# Editing a nanobody against a DUF427 protein

The starting design is a 123-residue nanobody set against a DUF427 domain-containing protein. All structures and binding outcomes here come from computer prediction, not measurement.

Target: MTTPASHPKTTGTSGGHRVDVERGAQHVTVTIDGRVVAESTRPLLVHETGLPVRYYLPPEDVDLTLFEPTDTHTICPFKGEAAYWTYRGQAGEGAEPRPDVVWAYPQPIEKVSEIKDHLSFYDEVAKIDVAE

Starting design: QVQLVESGGGLVQAGGSLRLSCAASGATSSISRMTWFRQAPGKEREFVAAVAVRTGMTTYLPSVKGRFTISRDNAKNTVYLQMSSLKPEDTAVYYCGGIRKSSLKGRDEADYWGQGTQVTVSS

Computed backbone of the complex, before any changes:
Amino acid sequence: MTTPASHPKTTGTSGGHRVDVERGAQHVTVTIDGRVVAESTRPLLVHETGLPVRYYLPPEDVDLTLFEPTDTHTICPFKGEAAYWTYRGQAGEGAEPRPDVVWAYPQPIEKVSEIKDHLSFYDEVAKIDVAE
Amino acid sequence: QVQLVESGGGLVQAGGSLRLSCAASGATSSISRMTWFRQAPGKEREFVAAVAVRTGMTTYLPSVKGRFTISRDNAKNTVYLQMSSLKPEDTAVYYCGGIRKSSLKGRDEADYWGQGTQVTVSS
């Protein structure tokens, strides 16, 4: 699986690329393989040129006992270096891993500092339900 | 800082029950998850159960699910592990762990650790 679509596929470095962070109040529920892995009413909405809105959740609203960090890192010139997590399910469960399904920016660039350590999910693997 | 103190360990016959407690003090509002671990002699420490402070969501090691129950008393900043149907394989030092709100630590890690309490299950 390649990096999530949150990294630009365009030449958005021409000075027209925007990344705007909005504090939301939506109720976001994230499900992987039929299990709720995150539930939050405090999402950050990241509006990025050429991309659909992405929901970034506080780490305390994500069940991180279901994930393991992986060695995958990517560079976004507009957000910084992304770190990735793989879904493993519960300890000893033997579930098929879902690689690099979660990312975060532990040290984002200053312009988007609010997203520090907030987690976002690859929506081709995770089901993301958003309610107003 | 956060201090974690476990209690409730001891010697129990197979099939018996124990309730472990972990009292948290200090900057406890910074904790997002409380976790129980255990370490048997000669083995690596393993995750047993966790509870999320905000949501109450719980996660268990499959071998203890149905026998152990993790719970939290919000008013006392205390987490419990109710253990029933105990087996000799449950013999271990049990540790309480706390995870900070901003932490990205997974199931096998914690930011704060208690000193541990011994549980011994005799056959």

Numbering runs sequentially along each chain, without an antibody scheme. The binder's CDR1 meets target Glu60 and Thr65, while CDR2 forms a salt bridge with Asp61 and hydrogen bonds with Asp63 and Glu39. CDR3 reaches Glu60, Trp85 and the loop around Gly89, which framework Pro62 also touches.

Each step edits the binder and is compared with the best design so far, which changes only when edits are kept.

## Step 1

Arg107 in CDR3 hydrogen-bonds to the backbone of target Thr65 and Gly89 and rests against Thr65 and Ala91. What does changing arginine 107 to tyrosine do?

Prediction: Binding is predicted to be greatly impaired, and no reliable pose emerges. Tyrosine probably cannot bridge two backbone sites as arginine's flexible, multi-donor side chain does.

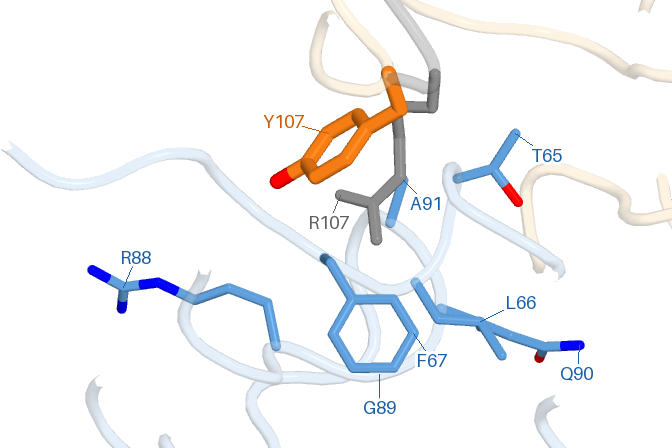
Arginine 107 (old, gray) to tyrosine (new, orange), with target Thr65, Gly89 and Ala91 in blue. These views use one predicted model apiece and draw its polar contacts as dashes; the text counts only contacts that most of the models share.

## Step 2

Leu104 in CDR3 lies against target Pro59, Trp85, Asp117 and Leu119. How does leucine 104 to tyrosine fare?

Prediction: Predicted affinity is much lower, and the binder's placement becomes uncertain. The ring may be too bulky for this largely hydrophobic patch.

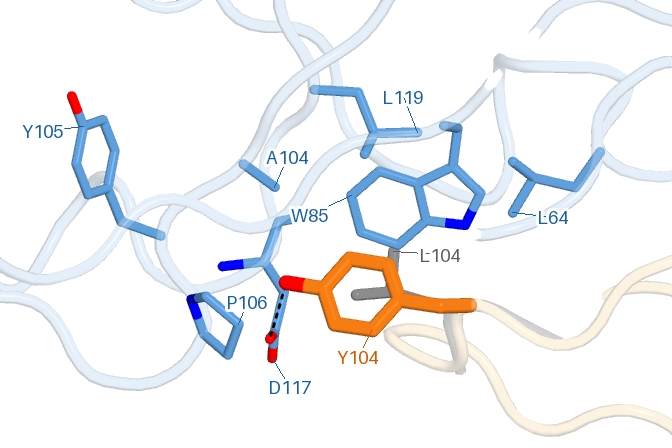
Leucine 104 to tyrosine, near target Trp85, Asp117 and Leu119.

## Step 3

Arg33 in CDR1 leans on target Thr65. What follows from arginine 33 to histidine?

Prediction: The edit is computed to be highly unfavorable, leaving no dependable pose. Shorter and mostly neutral, histidine may lack the reach or charge suited to this acidic surface.

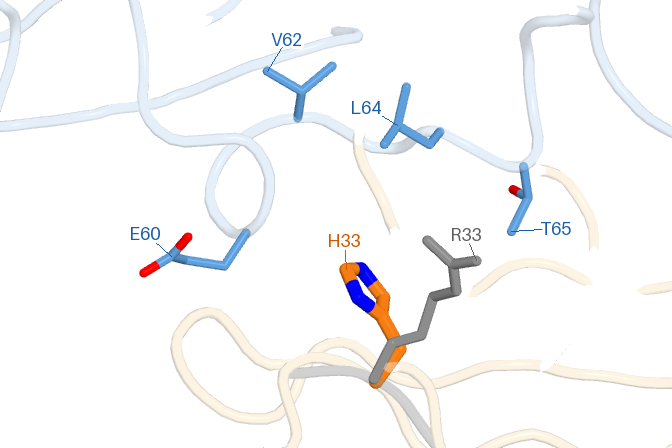
Arginine 33 to histidine, overlaid on the earlier pose near target Glu60 and Thr65.

## Step 4

Lys101 in CDR3 touches target Glu60, and Leu104 occupies the Trp85 patch. What about lysine 101 to arginine with leucine 104 to isoleucine?

Prediction: The pair is predicted to impair binding, and the pose is uncertain. Both edits are conservative, and this step alone cannot separate them.

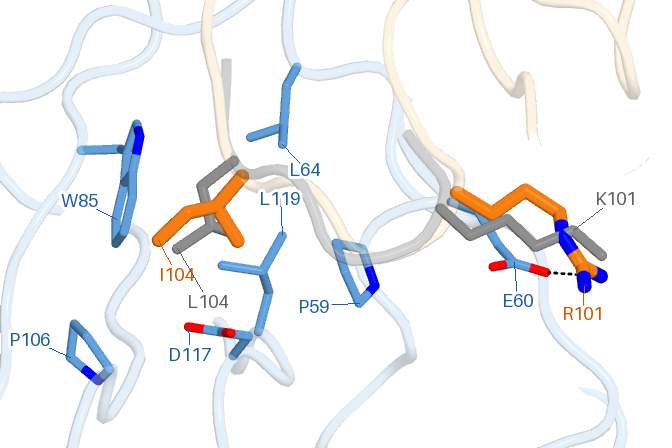
Lysine 101 to arginine and leucine 104 to isoleucine, near target Glu60 and Trp85.

## Step 5

Lys101 meets target Glu60, while Lys105 only grazes Leu64. What happens with lysine 101 to arginine plus lysine 105 to arginine?

Prediction: Predicted affinity falls sharply, with no trustworthy pose. Charge is preserved, so shape may matter. Arg101 appears in two losses, though never alone.

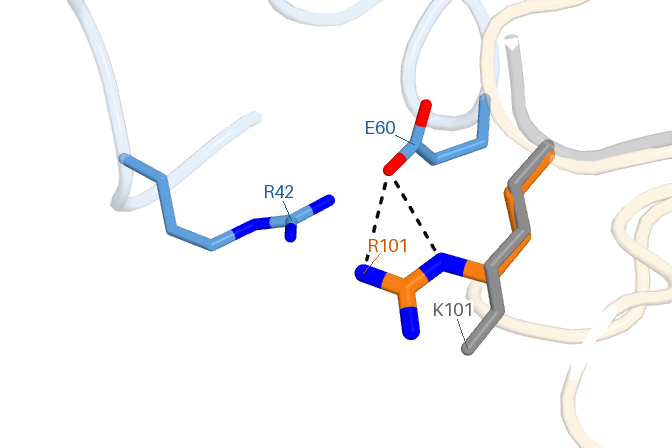
Lysine 101 to arginine, near target Arg42 and Glu60.

## Step 6

In CDR3, Ile99 has no lasting target contact and Gly106 brushes target Leu64. How do isoleucine 99 to valine and glycine 106 to threonine fare?

Prediction: Together they are predicted to improve binding, and both are kept. Thr106 settles against target Phe67 and Pro69, while Val99 stays clear. Adding a side chain where glycine has none plausibly helps, but neither edit is isolated.

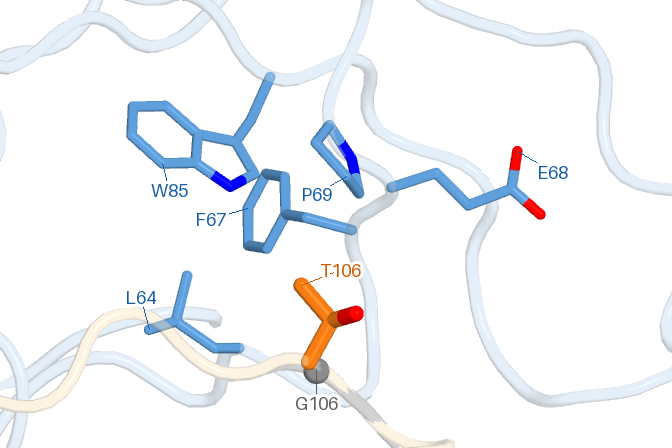
Glycine 106 to threonine, near target Phe67 and Pro69.

## Step 7

Ser103 skims target Pro59 and Leu64, and Arg107 bonds to the target backbone. What do serine 103 to asparagine and arginine 107 to glutamine do?

Prediction: The combination is computed to be very unfavorable, and the pose is unresolved. Glutamine can donate hydrogen bonds but may be too short; Asn103 could also contribute.

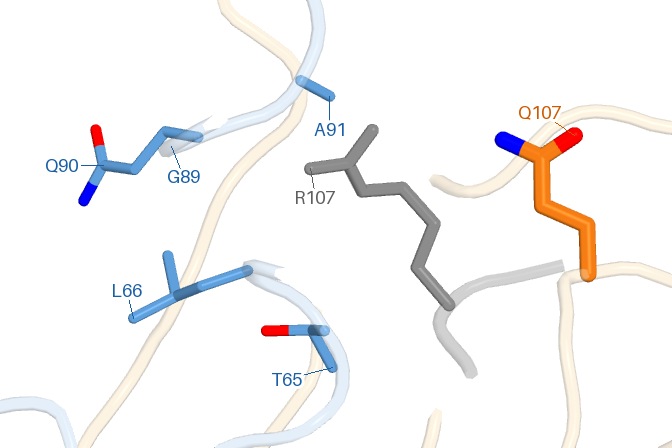
Arginine 107 to glutamine, overlaid on the earlier pose near target Thr65 and Gly89.

## Step 8

Arg107 spans target Thr65 and Gly89. What is the effect of arginine 107 to threonine?

Prediction: Predicted affinity is far lower, without a credible pose. A small, neutral side chain presumably cannot cover that distance.

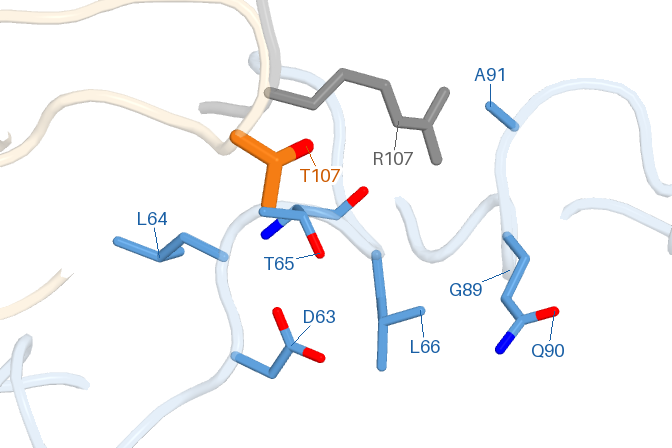
Arginine 107 to threonine, overlaid on the earlier pose near target Thr65, Gly89 and Ala91.

## Step 9

Leu104 contacts target Pro59, Trp85, Asp117 and Leu119. What does leucine 104 to isoleucine do alone?

Prediction: It is predicted to improve binding greatly and is kept. Ile104 retains those partners and adds target Leu64. Binder Thr106 gains Glu68, although binder Thr59 loses its hydrogen bond to Asp63. The same volume, branched differently, seems to fit better, which casts further suspicion on Arg101 in step 4.

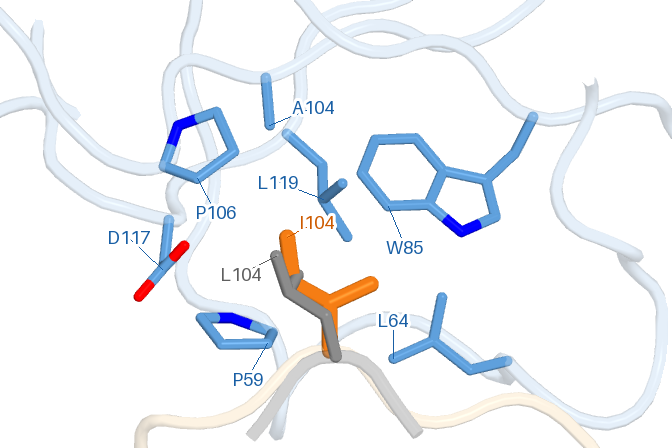
Leucine 104 to isoleucine, near target Pro59, Leu64, Trp85 and Leu119.

## Step 10

Ile104 sits among target Pro59, Leu64, Trp85, Asp117 and Leu119. How does isoleucine 104 to valine compare?

Prediction: Predicted affinity drops steeply. Valine touches the same residues, while binder Ser32 loses target Glu60. One carbon smaller, valine may fill the patch more loosely.

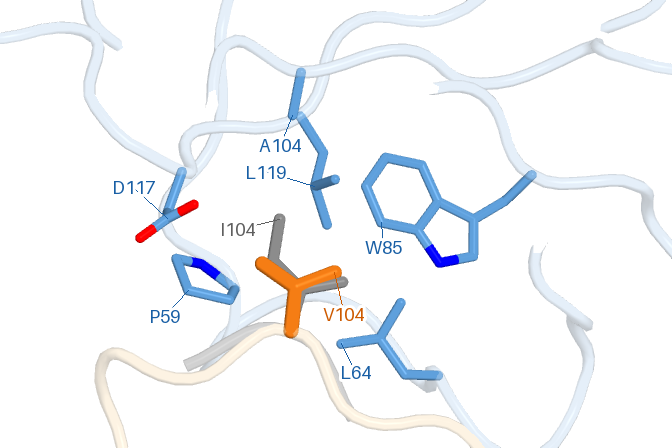
Isoleucine 104 to valine, near target Leu64, Trp85 and Leu119.

## Step 11

Ser102 in CDR3 grazes target Pro59 and Asp117, and Ile104 fills the Trp85 patch. What about serine 102 to glycine with isoleucine 104 to leucine?

Prediction: These edits are predicted to impair binding severely. Gly102's backbone hydrogen-bonds to target Glu60, and binder Thr59 to Thr65, but Leu104 misses Leu64 and binder Thr106 loses Glu68. Undoing step 9 likely explains much of the loss; glycine's share is unknown.

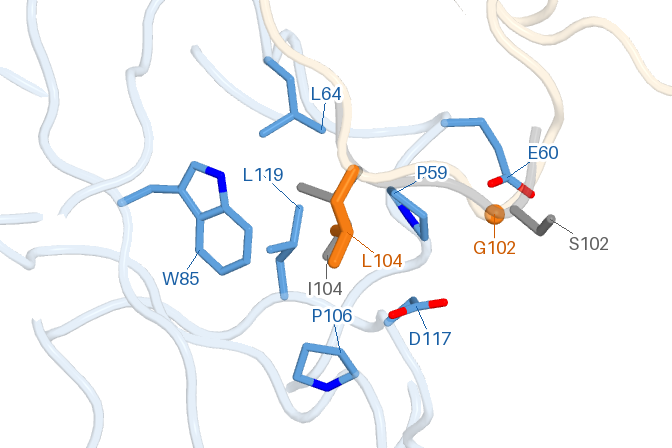
Serine 102 to glycine and isoleucine 104 to leucine, near target Glu60, Leu64 and Trp85.

## Step 12

In CDR3, Lys105 lightly touches target Leu64, and Glu109 skims Pro69. What follows from lysine 105 to tyrosine and glutamate 109 to asparagine?

Prediction: The pair is computed to be strongly unfavorable. Tyr105 meets target Pro69 and makes a backbone hydrogen bond to Trp85, and Ile104 gains target Pro106. However, Asn109 has no stable contact, binder Ser32 loses Glu60, and binder Thr106 loses Glu68. The ring may shift the loop, though either edit could be responsible.

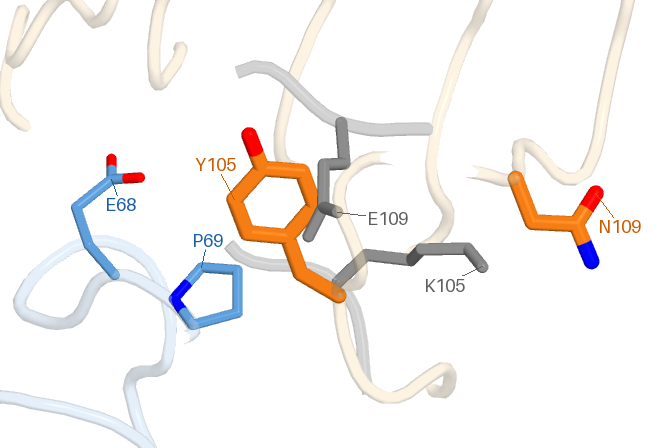
Lysine 105 to tyrosine and glutamate 109 to asparagine, near target Glu68 and Pro69.

## Step 13

Ser102 only brushes target Pro59 and Asp117. What does serine 102 to aspartate do?

Prediction: Predicted affinity is higher, and the edit is kept. Asp102 makes the same faint contacts, and binder Thr59 now rests on target Thr65. These contacts do not clearly explain the gain.

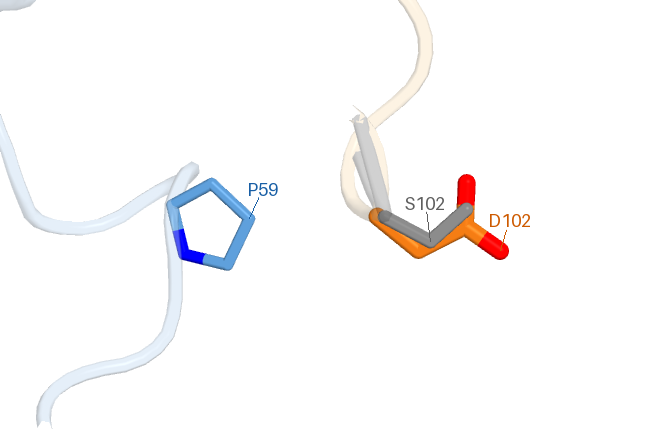
Serine 102 to aspartate, near target Pro59.

## Step 14

Arg107 bonds to the backbone of target Thr65 and Gly89 and lies against Ala91. How does arginine 107 to phenylalanine fare?

Prediction: Binding is predicted to be heavily impaired, with no convincing pose. The ring offers no hydrogen-bond donor, and the losses at this position together suggest that arginine's reach and polar tip both matter.

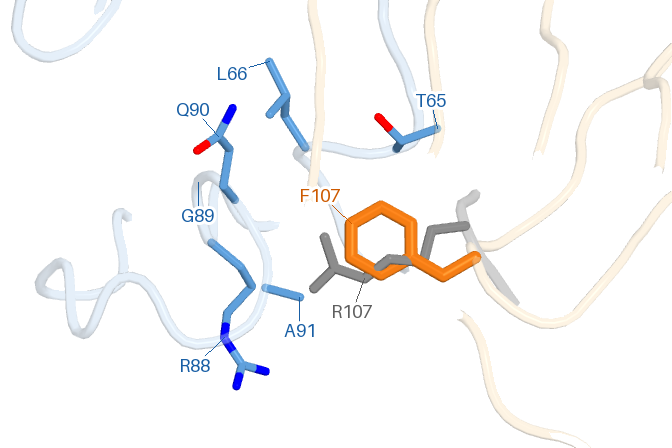
Arginine 107 to phenylalanine, near target Thr65, Gly89 and Ala91.

## Step 15

Ile104 contacts target Pro59, Leu64, Trp85, Asp117 and Leu119. With Asp102 now present, what does isoleucine 104 to valine do?

Prediction: Predicted affinity is again much lower. Val104 loses target Leu119, and binder Thr59 loses Thr65, consistent with valine being too small.

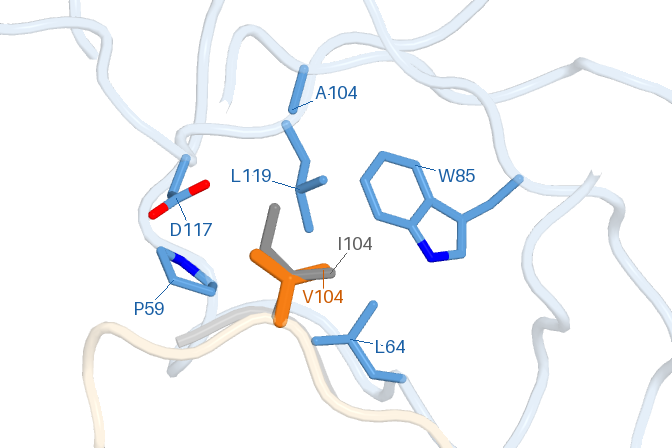
Isoleucine 104 to valine, near target Trp85, Asp117 and Leu119.

## What this target wants

The best design overall comes from step 13 and carries Val99, Asp102, Ile104 and Thr106. Its interface is confidently modelled, and its predicted affinity is far higher than the starting design's.

Final design: QVQLVESGGGLVQAGGSLRLSCAASGATSSISRMTWFRQAPGKEREFVAAVAVRTGMTTYLPSVKGRFTISRDNAKNTVYLQMSSLKPEDTAVYYCGGVRKDSIKTRDEADYWGQGTQVTVSS

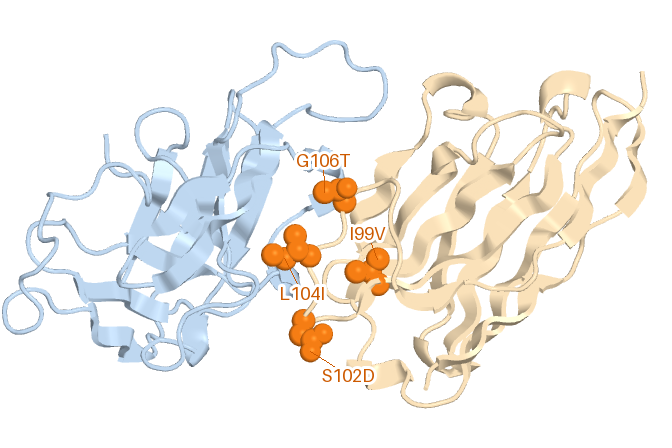
The final complex, with the target pale blue, the binder pale orange and the changed side chains as orange spheres.

The predictions favor two CDR3 anchors: isoleucine at 104, filling the target's Leu64, Trp85 and Leu119 patch, and arginine at 107, bonding to the backbone of target Thr65 and Gly89. They also favor Asp102, for unclear reasons, and Thr106 against target Phe67, Glu68 and Pro69, though it is tested only alongside Val99.

Around this core, the predictions support keeping Arg33 against target Thr65 and, less certainly, Lys101 against Glu60. Binder Arg54's salt bridge to Asp61 persists but is untested. The predictions disfavor aromatic or short side chains at 107, histidine at 33, and valine or tyrosine at 104, where even leucine falls well short of isoleucine.